The binder covered a surface of the target, a bacterial CinA C-terminal domain-containing protein, made up of a β-strand and nearby helices.

Target sequence: MELLVDRLPGDLERAVRAVLAQACERDLRLATAESCTGGLLAALLTDVEGCSHAFERAFVTYSEEAKTDMLGVDPGLIAEAGAVSAAVARAMAIGALARSRADIVLAVTGFAGAAGPDDEPGLVHFACVRRGREPTLREAHFGNGGRSAIRLETVRMAIGMMRDALD

Starting minibinder (66 residues): MKVEKRFKKGKVEIKIVRKKNGKYEVKLGLGEPVPDVKLADTLEEAEEKFEEFLEEVEKKYPEYLQ

Predicted structure:
């Protein structure tokens, strides 16, 4: 498979470039905390020429244990609220901010596919934290268009939230 | 999970949802399936955040209330 950037919708590619350019211009660095997107957001943020140093690091916490081990998410919170929840998305973003040199963190946790009968494919929680500001939280219900479609919509929303946080 | 309070007019929906753990989510929807969320530990805090969302909509997005 060729690089992801060659397969992107043109508007998404422009949005990614704009986010990196704005971060660079404002001397702000970005990080991500991913689960259901599997590193796709990080791949897009690193596959764009120009202000690539604005992207500082990514955490891919695909398992519940990884959320705790890498980002310090309380296992009690995961047990109580579920890994796909607003509370866990917020904890992931806060944890990544504390464990990076970034100024803005975007965290995502959701269901790109169904593993059990109670999983809602397309349910994705977002948290965007900028140092010194209140977190922004979003809950998306993208529907069951399949793993790739859900991941694409997730990345599109994530990029938009990071762009908003730069203002 | 239980809806404790709801405001709905035009494209705007603001609601307080009590979670199983006894904590609250306050959701603002503007006609799209991606509501803004605020977290609250008590109903009193949730009601404050509900009013914050209502004030925000009235000030910034009054056309959505039509």
């Amino acid at each position: 498979m060729e690089l992801l950037v060659d397969r992107l919708p043109g508007d998404l590619e422009r949005a990614v470039r704009a986010v990196l350019a704005q971060a660079c211009e404002r001397d702000l660095r970005l990080a991500t905390a991913e689960s259901c997107t599997g590193g796709l957001l990080a791949a897009l943020l690193t596959d764009v020429e120009g202000c690539s140093h604005a992207f500082e690091r990514a955490f891919v916490t695909y398992s519940e244990e990884a959320k705790t081990d890498m980002l310090g998410v309380d296992p009690g919170l995961i047990a109580e609220a579920g890994a796909v929840s607003a509370a866990v998305a917020r904890a992931m973003a806060i944890g990544a901010l504390a464990r990076s040199r970034a100024d803005i963190v975007l965290a995502v946790t959701g269901f790109a596919g169904a593993a059990g009968p109670d999983d809602e494919p397309g349910l994705v929680h977002f948290a965007c934290v900028r140092r010194g500001r209140e977190p922004t939280l979003r809950e998306a219900h993208f529907g069951n268009g399949g793993r790739s479609a859900i991941r694409l919509e997730t990345v599109r929303m994530a990029i938009g939230m990071m762009r908003d946080a730069l203002d | 999970m239980k809806v404790e309070k709801r405001f709905k007019k035009g494209k705007v929906e603001i609601k307080i949802v009590r979670k199983k753990n006894g904590k609250y989510e306050v959701k603002l929807g503007l006609g799209e399936p991606v509501p803004d969320v605020k977290l609250a530990d008590t109903l009193e805090e949730a009601e404050e955040k509900f009013e914050e969302f209502l004030e925000e909509v009235e000030k910034k997005y009054p056309e959505y209330l039509q």

The binder's fourth strand and the loop before it paired with the target strand through backbone hydrogen bonds, from binder Pro33, Pro35 and Val37 to target His141, Glu139 and Leu137, respectively. All structures and effects on binding were computed rather than measured. Each mutant was made from, and compared with, the best design so far, called the baseline.

## Mutant 1: L39F

L39F was disfavored by the calculation. Binder Leu39, on the fourth strand, had rested against target Ala86, Ala87, Arg90 and Leu137. With phenylalanine the binder could not be placed reliably, suggesting that a rigid ring fitted poorly between helix and strand.

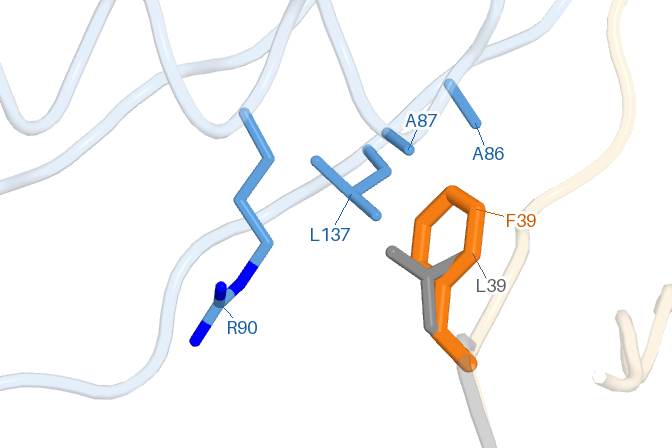
L39F overlaid on the baseline pose, with the old side chain gray, the new one orange, and target Ala86, Ala87, Arg90 and Leu137 blue. Only one of the repeated predictions is pictured each time, with dashes for its possible hydrogen bonds; the text counts only contacts that most of the models share.

## Mutant 2: K59R

K59R ranked higher and was carried into the baseline. Position 59 lay in the binder's helix, where neither lysine nor arginine made lasting contact with the target, so the contacts did not explain the gain.

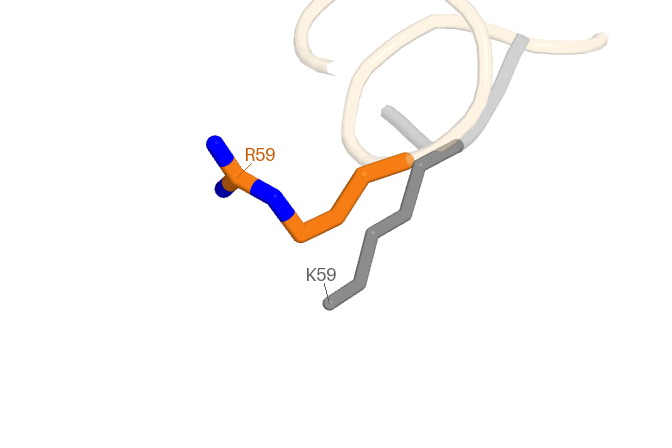
K59R, with no target residue close enough to draw.

## Mutant 3: E25Y and D36E

Together, E25Y and D36E were predicted to impair binding severely. Binder Glu25, on the third strand, had sat near the like charge of target Glu139, while binder Asp36 formed a salt bridge with target Arg138. The mutant had no dependable binding mode. Tyrosine's bulk or glutamate's extra length may have outweighed any relief of repulsion.

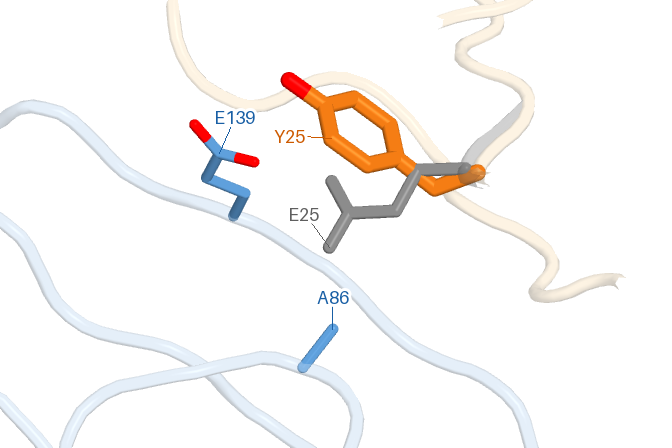
E25Y overlaid on the baseline pose, with target Ala86 and Glu139.

## Mutant 4: V37I

The predicted effect of V37I was neutral, and valine was retained. Binder Ile37 kept the backbone hydrogen bond and packing with target Leu137 and also reached Arg138 and Glu139. The site appeared to accept a slightly larger branched hydrophobic residue without rewarding it.

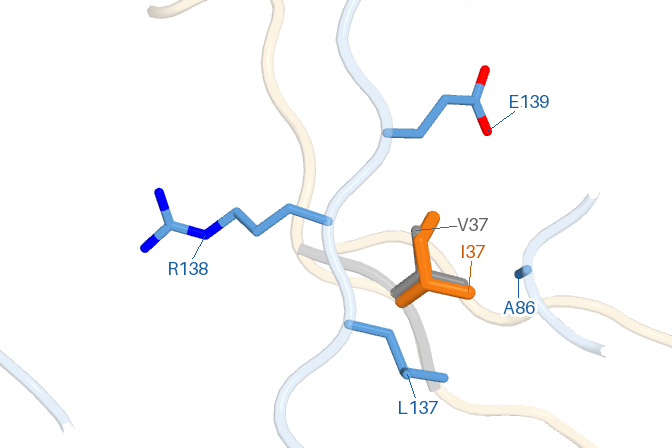
V37I with target Ala86, Leu137, Arg138 and Glu139.

## Mutant 5: E25K and V34A

The mutant carrying E25K and V34A ranked far lower. Binder Lys25 might have been expected to attract target Glu139, while Ala34 shortened a valine that had lain against target Arg138, Ala140 and Met157. No convincing complex emerged, and the pair alone did not show which edit was responsible.

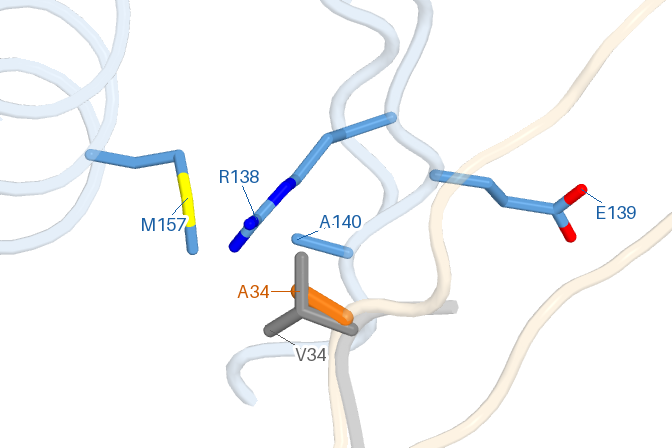
V34A with target Arg138, Glu139, Ala140 and Met157.

## Mutant 6: P33Y

P33Y made the design much less likely to bind, by the model. In the baseline, binder Pro33 only grazed target Glu139, Ala140 and His141, yet its replacement left the binder's position uncertain. Proline restricts the backbone and may have shaped the loop leading into the pairing strand.

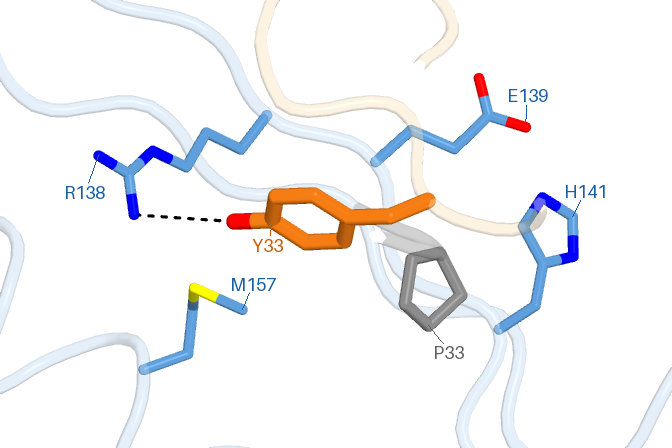
P33Y with target Arg138, Glu139, His141 and Met157.

## Mutant 7: P33F and V37N

The calculation strongly disfavored P33F with V37N. The binder lost its loop proline, and a polar amide replaced the valine that had leaned on target Leu137. Either change could have undermined the strand pairing, and no reliable complex was available to distinguish them.

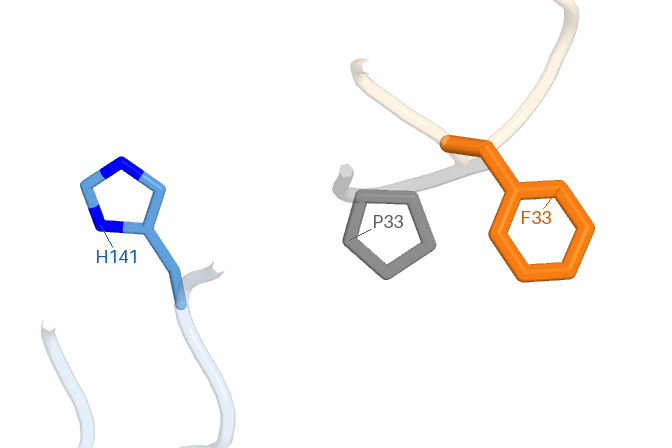
P33F overlaid on the baseline pose, with target His141.

## Mutant 8: V37A and L39F

V37A combined with L39F had a large negative predicted effect. Binder Val37 and Leu39 had both touched target Leu137, and the mutant found no well-defined placement. Shrinking one side chain evidently did not compensate for enlarging the other.

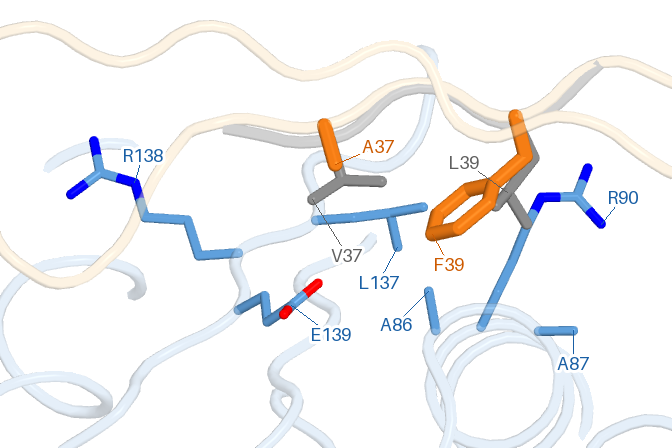
V37A and L39F overlaid on the baseline pose, with target Ala86, Ala87, Arg90 and Leu137 to Glu139.

## Mutant 9: P33V

P33V ranked lower than the baseline. Binder Pro33 had only light contact with target Glu139 to His141, but even a compact substitute left the docking uncertain. This pointed to a backbone role for proline, with bulk perhaps adding to the larger penalty for tyrosine.

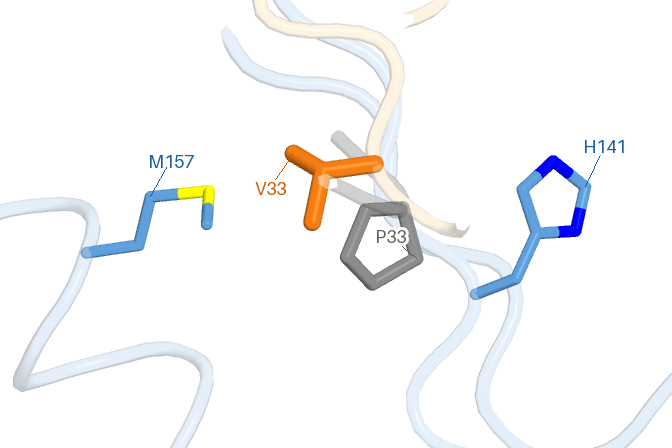
P33V with target His141 and Met157.

## Mutant 10: L39K

L39K was predicted to impair binding greatly. Binder Leu39 had been surrounded by target Ala86, Ala87, Leu137 and Arg90, and the lysine mutant could not be docked with confidence. A positive charge was probably costly on a largely nonpolar patch bordered by arginine.

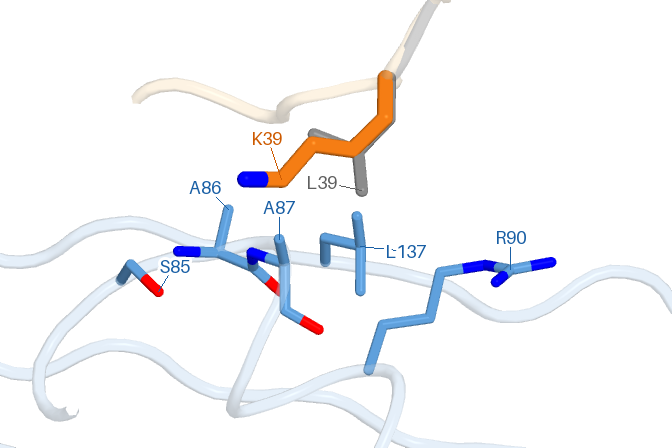
L39K overlaid on the baseline pose, with target Ser85, Ala86, Ala87, Arg90 and Leu137.

## Mutant 11: K27H

K27H was heavily disfavored by the calculation. Binder Lys27 had reached from the third strand to form a salt bridge with target Glu139. Histidine, shorter and mostly uncharged, presumably could not replace it, and the modelled complex became unreliable.

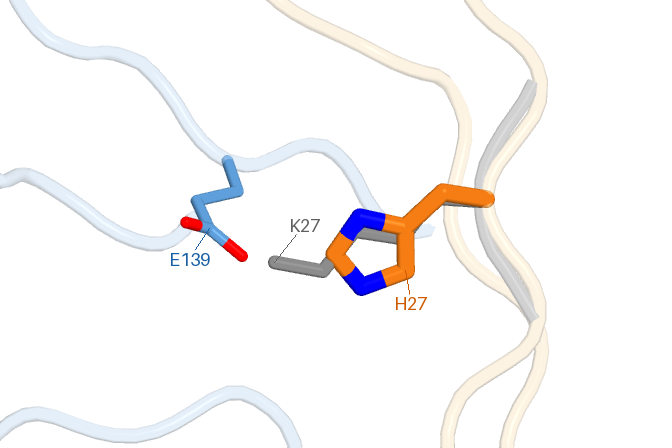
K27H overlaid on the baseline pose, with target Glu139.

## Mutant 12: L39F

L39F, now made in the baseline containing K59R, ranked far lower. The fit of binder Leu39 against target Ala86, Ala87, Arg90 and Leu137 again gave way to an uncertain placement, supporting the inference that this patch suited leucine better than an aromatic ring.

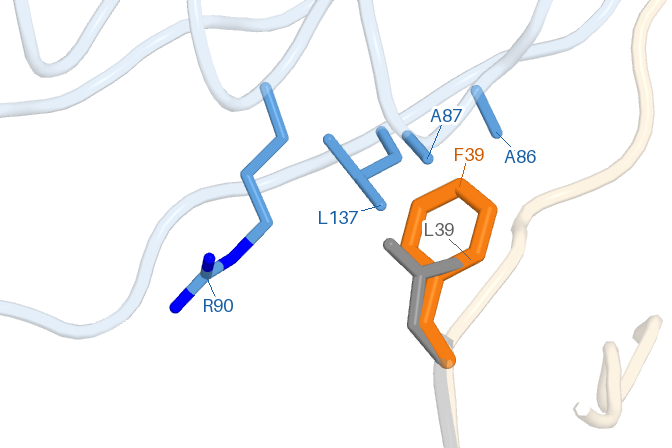
L39F overlaid on the baseline pose, with target Ala86, Ala87, Arg90 and Leu137.

## Mutant 13: V34A and D36N

V34A with D36N was predicted to improve binding, and both edits entered the baseline. Binder Ala34 still touched target Ala140 and Met157, and made a backbone hydrogen bond to Arg138 in place of valine's packing. Binder Asn36 lay against Arg138 without the former salt bridge. Elsewhere, packing was lost between binder Pro35 and target Glu139, and between binder Leu39 and target Arg90.

Neither edit could be credited alone, but the salt bridge was dispensable in this combination. The result also suggested that the loss in mutant 5 came from E25K, or that Ala34 needed Asn36 alongside it.

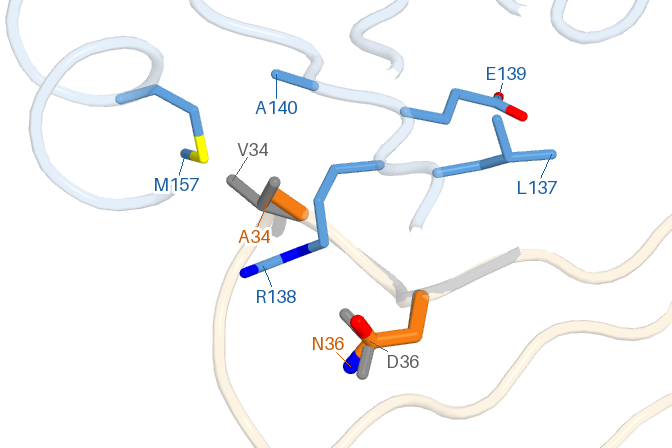
V34A and D36N with target Leu137 to Ala140 and Met157.

## Mutant 14: E56L

The predicted effect of E56L was negative. Neither glutamate nor leucine at this position in the binder's helix engaged the target consistently, so the interface offered no explanation.

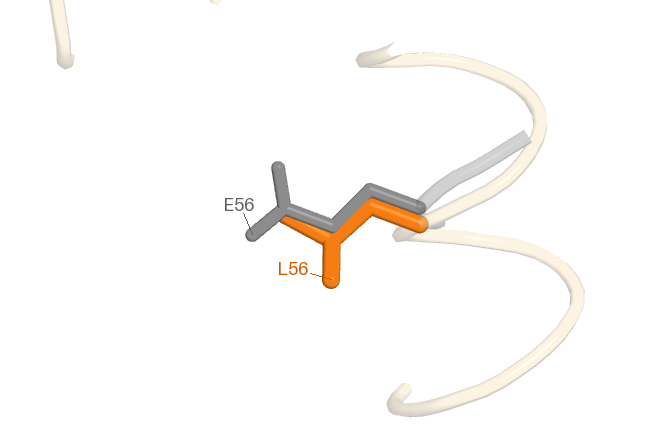
E56L, with no target residue near enough to show.

## Mutant 15: P35Y

P35Y was strongly favored by the calculation and joined the baseline. Binder Tyr35 kept the backbone hydrogen bond with target Glu139 and added packing against His141. Binder Asn36 gained a hydrogen bond to target Arg138, while binder Ala34 lost contact with target Met157. Contact between the tyrosine and histidine rings may have driven the gain, although removing a proline from a strand could also have helped.

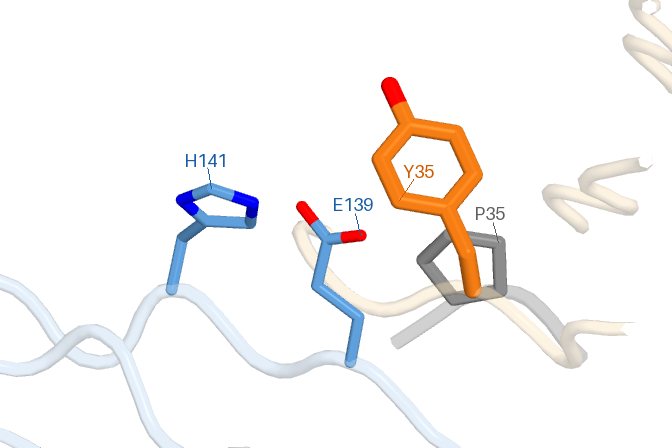
P35Y with target Glu139 and His141.

## Mutant 16: V37T

With V37T the design was less likely to bind, by the model. Binder Thr37 preserved the backbone hydrogen bond and packing with target Leu137 but lost the contact with Arg138 that valine made in this baseline. Threonine resembles valine in shape, so its hydroxyl was probably unsuited to this nonpolar contact.

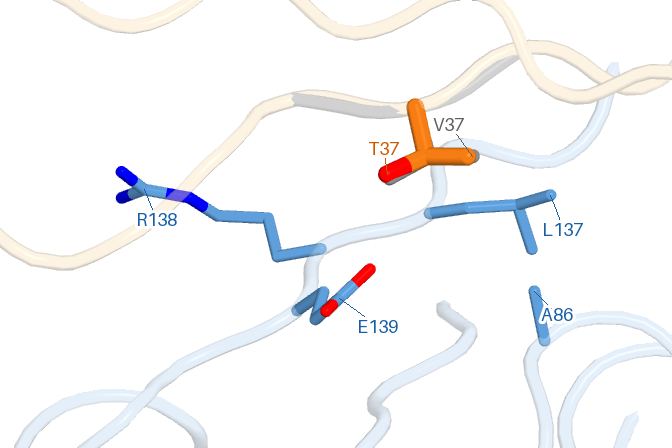
V37T with target Ala86, Leu137, Arg138 and Glu139.

## Mutant 17: K27S and Y35Q

K27S with Y35Q ranked far lower. Binder Ser27 lost the salt bridge to target Glu139, and binder Gln35 kept its backbone hydrogen bond but no longer lay against target His141. Renewed contact between binder Ala34 and target Met157 did not compensate. Both losses plausibly contributed, suggesting that backbone pairing needed side-chain support.

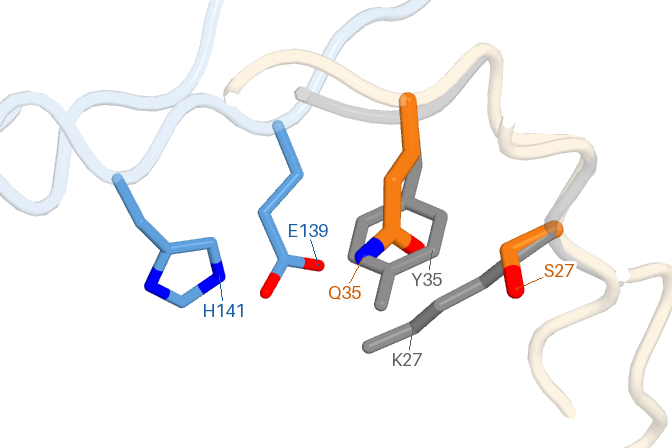
K27S and Y35Q with target Glu139 and His141.

## The final design

The best design was mutant 15, which carried V34A, P35Y, D36N and K59R. It ranked far higher than the start, and its interface was predicted with confidence.

Final sequence: MKVEKRFKKGKVEIKIVRKKNGKYEVKLGLGEPAYNVKLADTLEEAEEKFEEFLEEVERKYPEYLQ

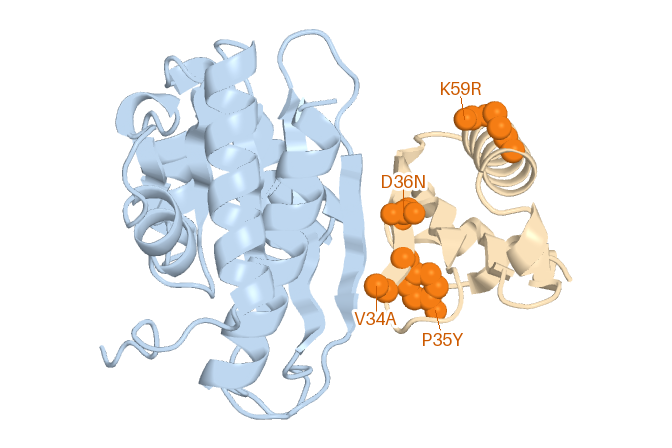
The final complex, with the target pale blue, the binder pale orange, and side chains that differ from the start as orange spheres.

## What the target wanted from a binder

The predictions favored a binder strand paired with target Leu137 to His141 and supported by nonpolar side chains. Binder position 39 did best with leucine against target Ala86, Ala87 and Leu137, position 37 with valine or isoleucine against Leu137, and position 35 with tyrosine against His141. They also favored keeping binder Lys27 opposite target Glu139, and Pro33 in the loop. Binder Ala34 and Asn36, beside target Ala140 and Arg138, were favored as a pair, and Arg59 helped for no visible reason.

The changes to avoid in the binder, by these predictions, were phenylalanine or lysine at 39, a polar residue at 37, replacement of Pro33, and a shorter, uncharged residue at 27. Replacing binder Glu25 was tried only alongside other edits, but both such mutants were strongly disfavored, so its closeness to target Glu139 was not reason enough to change it.